# Reading the interface of a minibinder against TsaE

The binder covers a patch of helix and loop where aromatic and aliphatic side chains lie among several aspartates. This surface belongs to TsaE, a tRNA threonylcarbamoyladenosine biosynthesis protein from Bacteroidales, and the 81-residue minibinder meets it with its first two helices.

Target sequence: MKTEFEYTLDEIESAASEIIKAFDGRKIVRFIGEMGAGKTTMIKSLCKLLGVDEEVTSPTFAIVNEYEGAGCRVFHFDFYRVKNQQEAIDLGLADYFYSGEYVFMEWPQLVDDFMPDDVVTLTIKEIDPTKRHATVEFA

Starting binder: NRIARFFEFLLLALQRNRGNPEKAQRIATEIIKRLLKDPELAGVDVGDLIEAAEAFIEDPSEEAFDRLEEAVEEVIEQLRQ

The predicted pose of the binder on its target:
Amino acid sequence: MKTEFEYTLDEIESAASEIIKAFDGRKIVRFIGEMGAGKTTMIKSLCKLLGVDEEVTSPTFAIVNEYEGAGCRVFHFDFYRVKNQQEAIDLGLADYFYSGEYVFMEWPQLVDDFMPDDVVTLTIKEIDPTKRHATVEFA
Amino acid sequence: NRIARFFEFLLLALQRNRGNPEKAQRIATEIIKRLLKDPELAGVDVGDLIEAAEAFIEDPSEEAFDRLEEAVEEVIEQLRQ
Repeated sequence: MKTEFEYTLDEIESAASEIIKAFDGRKIVRFIGEMGAGKTTMIKSLCKLLGVDEEVTSPTFAIVNEYEGAGCRVFHFDFYRVKNQQEAIDLGLADYFYSGEYVFMEWPQLVDDFMPDDVVTLTIKEIDPTKRHATVEFA
Repeated sequence: NRIARFFEFLLLALQRNRGNPEKAQRIATEIIKRLLKDPELAGVDVGDLIEAAEAFIEDPSEEAFDRLEEAVEEVIEQLRQ
């Protein structure tokens, strides 16, 4: 399944609303895009839709942040500084995948071998400084 | 071997969640989903693992857990050879 979106940064809240519908109830999402493509910005908007009231920031050094939403939790991972797959295993990544809660992952390539079958890939590409192209894909 | 590493990852998750049957049942469900879909498992004897996973999902007893853990290990061994 593949669904495409275009949006400007002014439209990000409505775009996030349509994008989460395209997940079709799936909660494990890998975010693909170059540095500055808007991955964290989209994650902030998605968390807001899920009822997260606190400030959402990239956990580059902390590796994972946990947020409380409306009737759910969101685990936000950034694997950019993770050295190897064993480090992800030691963090208990499987416990997050099978928690029943949302898992949003930036820079997920190191842990691609561990992804559940129904993982969503959200790819964000900058068209120009204000405009983005996003693709939602899953098996 | 990618599929072997996936099952090693799930085995460790099972072991860490022996005391949490709800999470362990979710892991067993993922095992079944992969056994039914992945063509790289052609030629691997997975019958005991399917049975153990289904039994554990239905009744997550300690005995069913031990059977599931052993069955996952047996599939991993086949994948390594």

All structures and outcomes here are computed predictions, not measurements. Each round edits the binder and is compared with the running best, initially the starting design.

## Round 1: aspartate in place of Leu12

Q: What does a negative charge do here on helix 1?

A: Predicted binding is about unchanged, and the edit is not kept. Either side chain only grazes target Ile89, suggesting a peripheral position. Binder Phe9 stops packing on Ile89 at no evident cost.

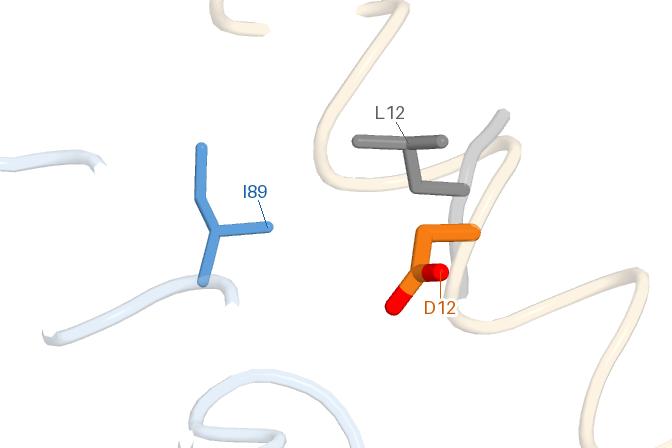
Aspartate in place of Leu12 near target Ile89, with the old side chain gray, the new one orange and target residues blue. Here and below, any dashes link polar atoms that lie close in one sampled model; the text counts only contacts that most of the models share.

## Round 2: glutamate in place of Arg5, isoleucine in place of Leu10

Q: How does helix 1 take a charge reversal and a shifted branch?

A: The pair scores below the running best. Arg5 originally brushes target Gln85, Asp113 and Phe114, while Leu10 packs on target Tyr98. The variant has no reliable pose, and either edit could be responsible.

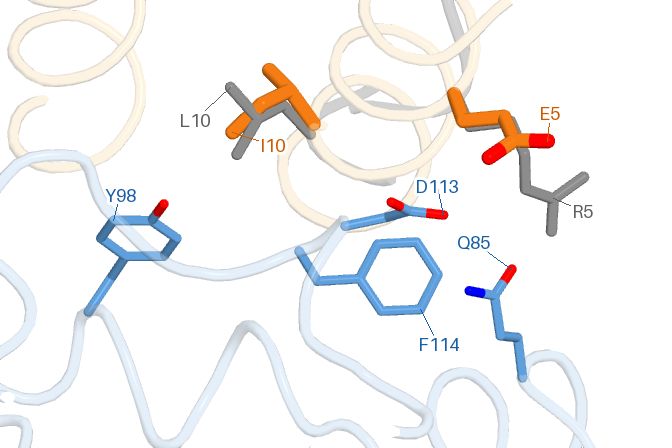
Glutamate in place of Arg5 and isoleucine in place of Leu10, overlaid on the earlier pose with target Gln85, Tyr98, Asp113 and Phe114.

## Round 3: serine in place of Arg5, alanine in place of Arg16

Q: What if two helix 1 arginines become small and neutral?

A: This is predicted to weaken binding, and the docking becomes uncertain. Alanine cannot reproduce Arg16's salt bridge with target Asp95, a plausible cost, though the serine may also contribute.

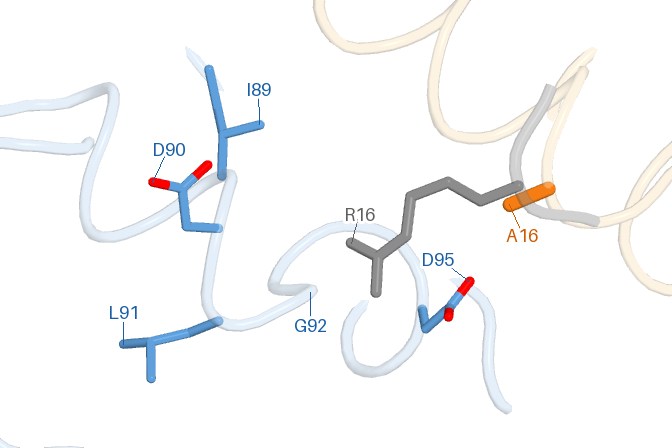
Alanine in place of Arg16, with target Ile89, Gly92 and Asp95.

## Round 4: methionine in place of Lys23

Q: How does an uncharged chain fare here on helix 2?

A: It brings a predicted gain and joins the running best. Lysine only skims target Asp95, Tyr98 and Ser99, whereas methionine packs against all three. That closer fit seems to outweigh Phe9's lost packing on target Ile89.

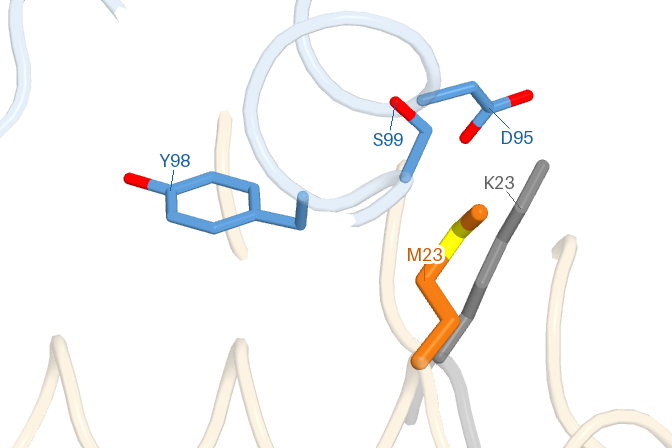
Methionine in place of Lys23, with target Asp95, Tyr98 and Ser99.

## Round 5: arginine in place of Phe6

Q: Can a positive charge replace this helix 1 ring?

A: The edit is expected to reduce affinity sharply. Phe6 rests against target Phe114, and with arginine no dependable pose emerges. A charged chain probably suits that aromatic partner poorly.

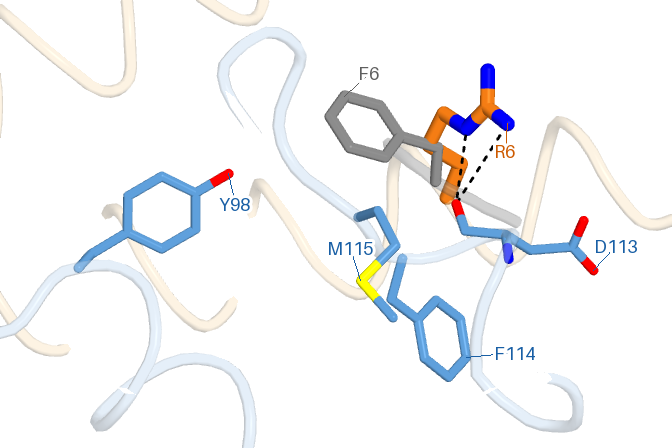
Arginine in place of Phe6, with target Tyr98, Asp113, Phe114 and Met115.

## Round 6: leucine in place of Glu30

Q: What happens when this helix 2 acid turns hydrophobic?

A: The predicted loss is large. Glu30 packs on target Tyr98 and Pro116 and hydrogen-bonds to the backbone of Asp117, though it lies near the like charge of Asp118. Leucine's side chain cannot make that bond, perhaps explaining why the model cannot place the binder confidently.

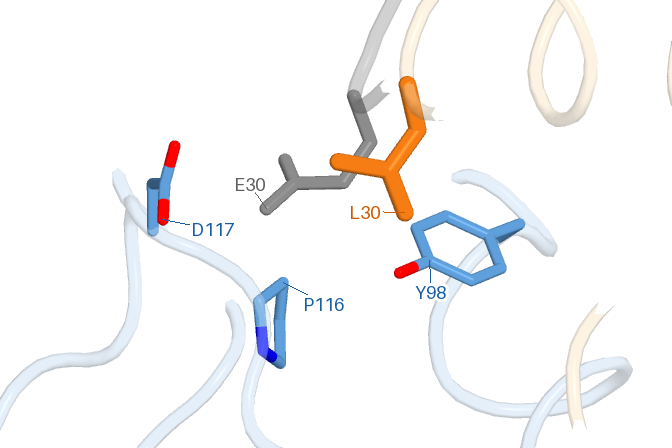
Leucine in place of Glu30, with target Tyr98, Pro116 and Asp117.

## Round 7: leucine in place of Ala13

Q: What does extra bulk do at this helix 1 position?

A: It is predicted to destabilize the complex greatly. Ala13 lightly touches target Ala94 and Asp95, and the leucine variant has no trustworthy pose. There may be too little room for it.

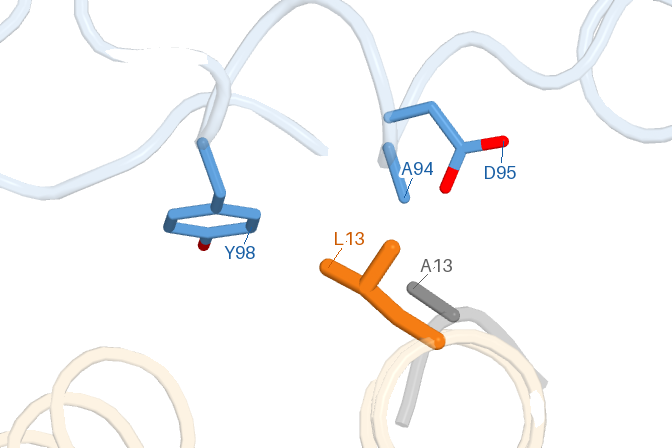
Leucine in place of Ala13, with target Ala94, Asp95 and Tyr98.

## Round 8: histidine in place of Arg2, histidine in place of Arg26

Q: Can histidine stand in for an arginine on each helix?

A: The variant scores below the running best. Packing on target Asp113 fades at position 2, while His26 keeps Arg26's packing and backbone hydrogen bond with target Tyr98 but loses the bond to Ser99's backbone. Binder Glu30 also loses its Pro116 packing and Asp117 backbone bond. Shorter reach may matter at either site.

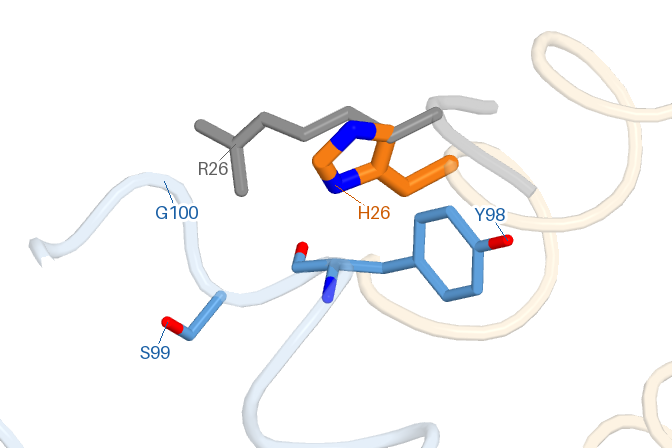
Histidine in place of Arg26, with target Tyr98, Ser99 and Gly100.

## Round 9: phenylalanine in place of Arg16, phenylalanine in place of Glu30

Q: What comes of trading two charges for rings?

A: A large predicted loss follows, with no settled pose. The rings can supply neither the salt bridge to target Asp95 nor the hydrogen bond to Asp117's backbone. This echoes rounds 3 and 6 without separating the two edits.

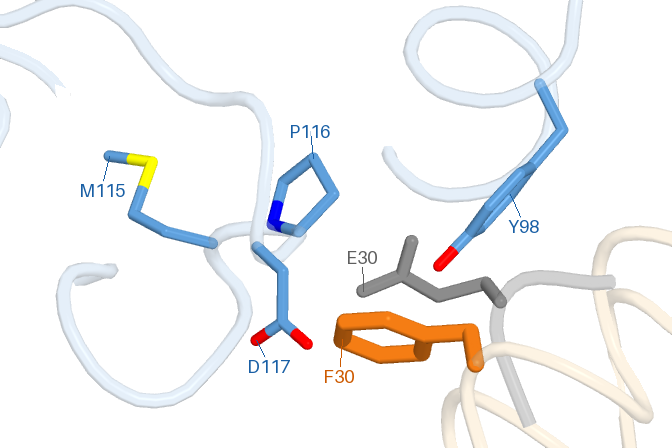
Phenylalanine in place of Glu30, with target Tyr98, Met115, Pro116 and Asp117.

## Round 10: glutamine in place of Arg5, leucine in place of Phe6

Q: How does helix 1 respond to smaller neighboring side chains?

A: They are predicted to weaken binding severely. In the running best, Arg5 hydrogen-bonds to target Gln85 and Phe6 packs on Phe114. The variant's placement is uncertain, and although round 5 casts suspicion on losing the ring, neither edit is isolated.

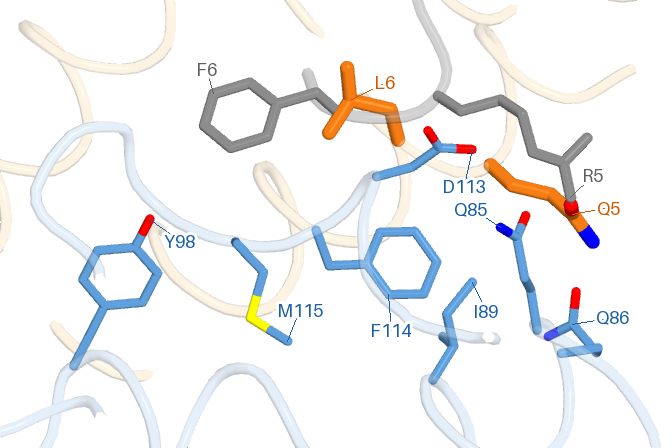
Glutamine in place of Arg5 and leucine in place of Phe6, with target Gln85, Ile89, Asp113 and Phe114.

## Round 11: methionine in place of Ile27

Q: Does branching matter at this helix 2 position?

A: Methionine is expected to enhance affinity and is carried forward. Both residues pack on target Tyr98, but the flexible, unbranched chain may fit the ring better. Binder Lys37 also gains packing on target Asp117.

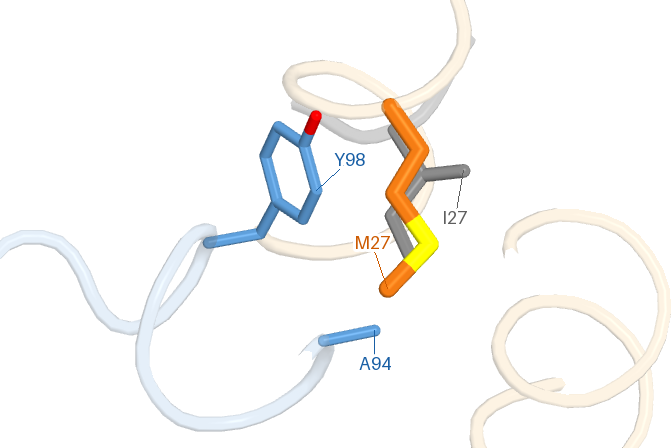
Methionine in place of Ile27, with target Ala94 and Tyr98.

## Round 12: tyrosine in place of Phe6

Q: What difference does one hydroxyl make?

A: The result is a predicted loss. Packing on target Phe114 gives way to glancing contact with it and Asp113, and binder Glu30 stops packing on Asp117. Together with round 5, this suggests the site prefers a nonpolar ring.

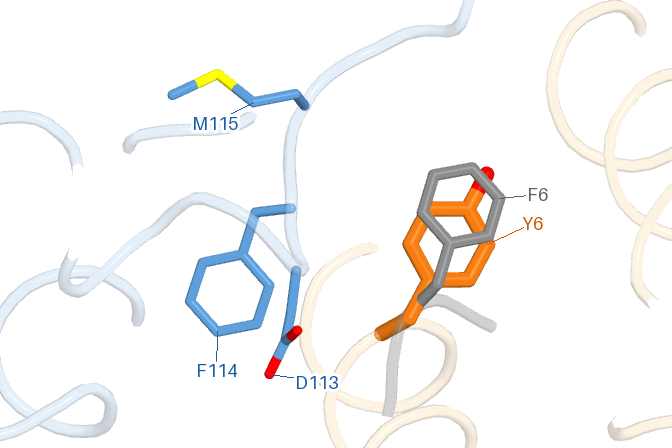
Tyrosine in place of Phe6, with target Asp113, Phe114 and Met115.

## Round 13: aspartate in place of Glu30, serine in place of Lys33

Q: What do two shorter polar residues do on helix 2?

A: Together they are predicted to strengthen binding, and both enter the running best. Asp30 adds a hydrogen bond to target Tyr98, keeps the Asp117 backbone bond and the packing on Tyr98 and Pro116, and avoids Asp118's like charge. Ser33 trades lysine's salt bridge with Asp118 for packing and a hydrogen bond on Asp117. This round alone cannot divide the credit.

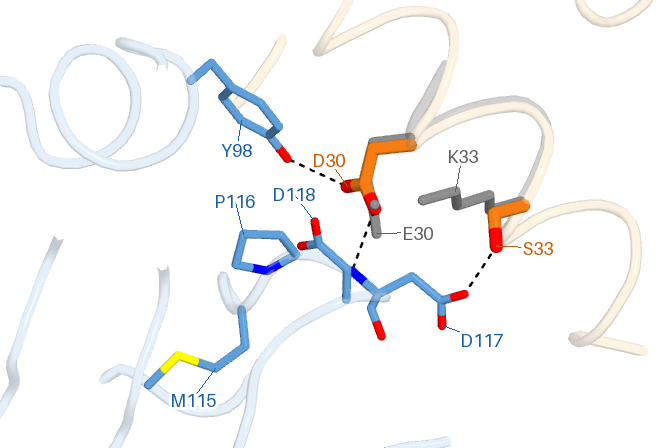
Aspartate in place of Glu30 and serine in place of Lys33, with target Tyr98, Pro116, Asp117 and Asp118.

## Round 14: leucine in place of Phe9

Q: Can a smaller hydrophobic residue serve here on helix 1?

A: It scores far below the running best. Phe9 packs among target Leu93, Ala94, Phe97 and Phe114. Leucine yields no convincing pose, probably because it cannot cover this patch as a broad ring does.

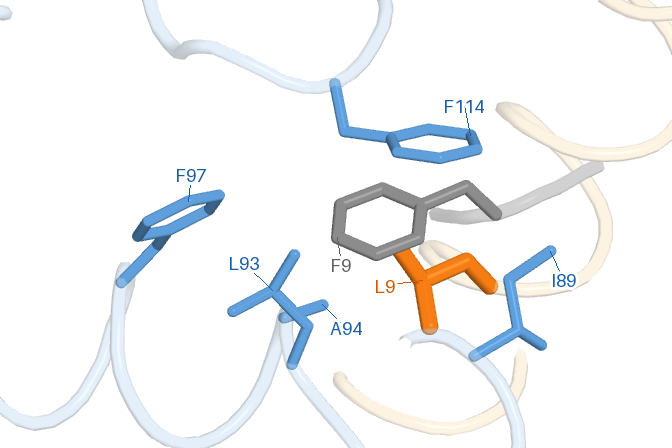
Leucine in place of Phe9, with target Leu93, Ala94, Phe97 and Phe114.

## Round 15: glutamate in place of Asp30

Q: What if the longer acid returns while Ser33 stays?

A: The reversal is predicted to destabilize the complex. The hydrogen bond to target Tyr98 disappears, the acid again approaches Asp118, and binder Ser33 stops packing on Asp117. With serine present, the shorter acid therefore earns credit of its own.

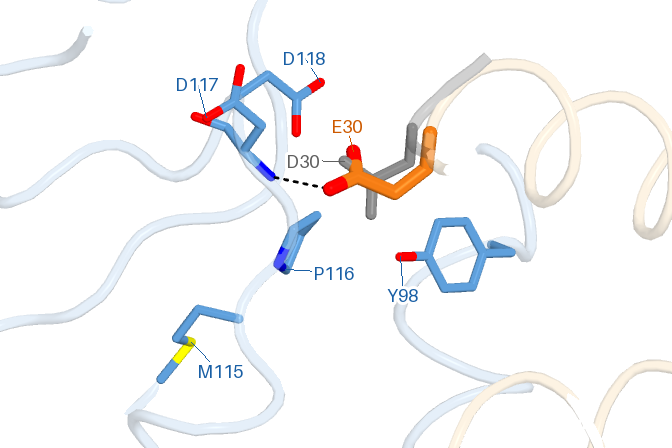
Glutamate in place of Asp30, with target Tyr98, Pro116, Asp117 and Asp118.

## Round 16: tyrosine in place of Met27

Q: How does an aromatic ring fare at this position?

A: The predicted loss is steep. Tyr27 still packs on target Tyr98, adding packing on Ala94 and a hydrogen bond to Asp95, and binder Arg34 gains a salt bridge with Asp117. However, binder Met23 loses its packing on Asp95, and Arg26 its packing on Tyr98 and Gly100. The ring may win its contacts by displacing its neighbors.

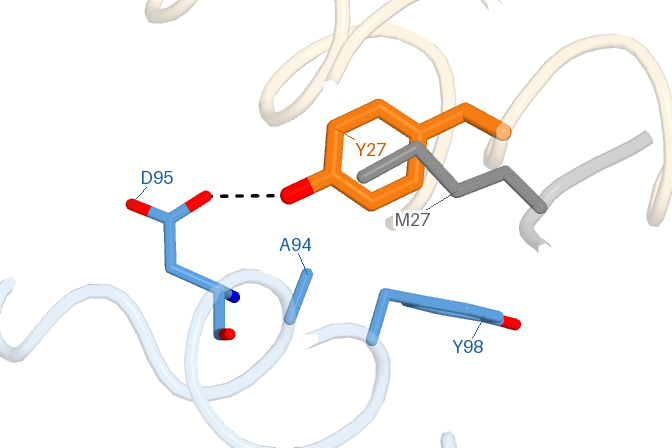
Tyrosine in place of Met27, with target Ala94, Asp95 and Tyr98.

## Round 17: tyrosine in place of Arg34

Q: Can a different hydrogen-bond donor serve here on helix 2?

A: Tyrosine is expected to reduce affinity. Arg34 hydrogen-bonds to the backbone of target Met115, while tyrosine makes no lasting contact with the target. Arginine's flexible reach probably matters.

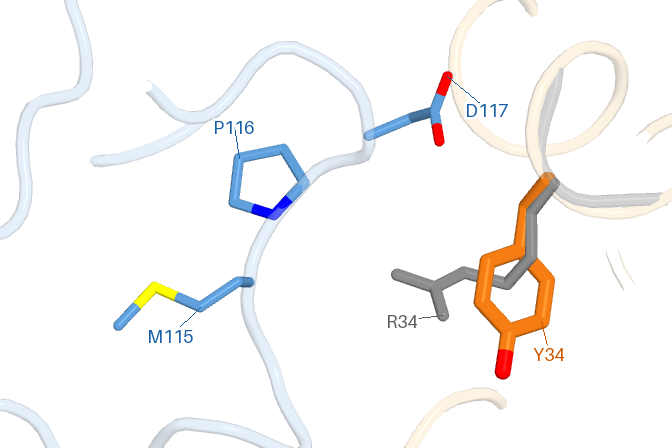
Tyrosine in place of Arg34, with target Met115, Pro116 and Asp117.

## Round 18: isoleucine in place of Met27, glutamine in place of Arg34

Q: What follows from restoring isoleucine and shortening position 34?

A: The pair is predicted to weaken binding greatly. Ile27 still packs on target Tyr98, but Gln34 loses the bond to Met115's backbone. Binder residues Arg5, Ala13 and Arg16 gain packing, while Asn17 and Met23 lose contacts with target Asp95, and Arg26 loses its bond to Tyr98's backbone. Rounds 11 and 17 suggest both edits could contribute.

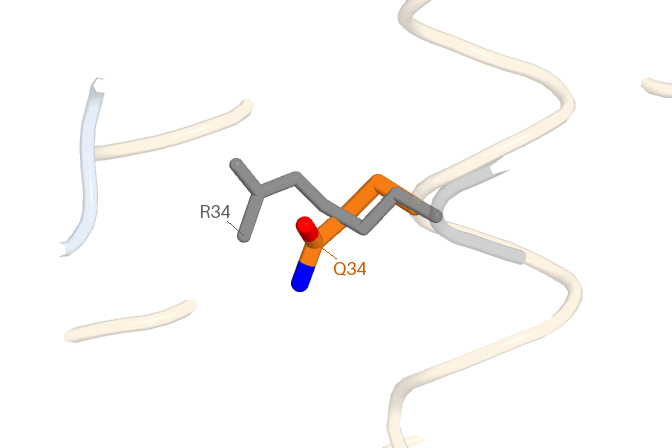
Glutamine in place of Arg34, with the old binder overlaid on the new pose and no target residue close enough to draw.

## The final design

The overall best comes from round 13 and carries Met23, Met27, Asp30 and Ser33, all on helix 2. It scores far above the starting design, with a confidently predicted interface.

Final binder: NRIARFFEFLLLALQRNRGNPEMAQRMATDIISRLLKDPELAGVDVGDLIEAAEAFIEDPSEEAFDRLEEAVEEVIEQLRQ

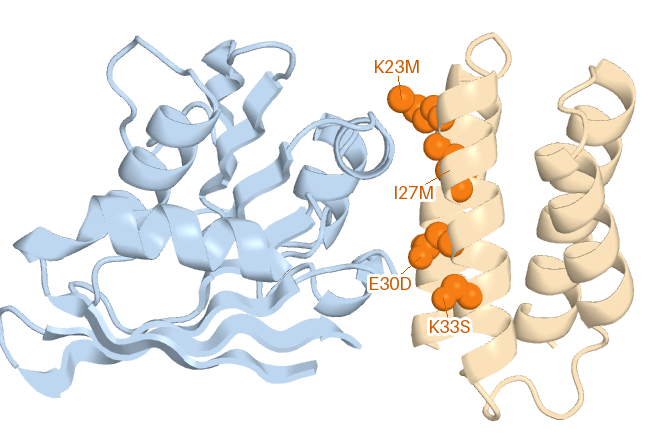
The final complex, with the target pale blue, the binder pale orange and side chains that differ from the start as orange spheres.

## What this target wants

On helix 1, the predictions favor phenylalanine at position 6 against target Phe114, and at position 9 against Leu93, Ala94, Phe97 and Phe114. They favor keeping Ala13 small. Binder Arg16 and Asn17 supply polar partners for target Asp95, though neither is tested alone.

Target Tyr98 is the hub, surrounded by binder Leu10, Met23, Arg26, Met27 and Asp30, with flexible methionines preferred at 23 and 27. Along the target loop from Met115 to Asp117, the predictions favor a short acid at 30 and arginine at 34 for backbone hydrogen bonds, with binder Ser33 and Lys37 engaging Asp117.

They disfavor added polarity at 6, a smaller side chain at 9, bulk at 13, tyrosine at 27 and hydrophobic residues at 30. New contacts appear worth having when they leave the neighboring network largely intact.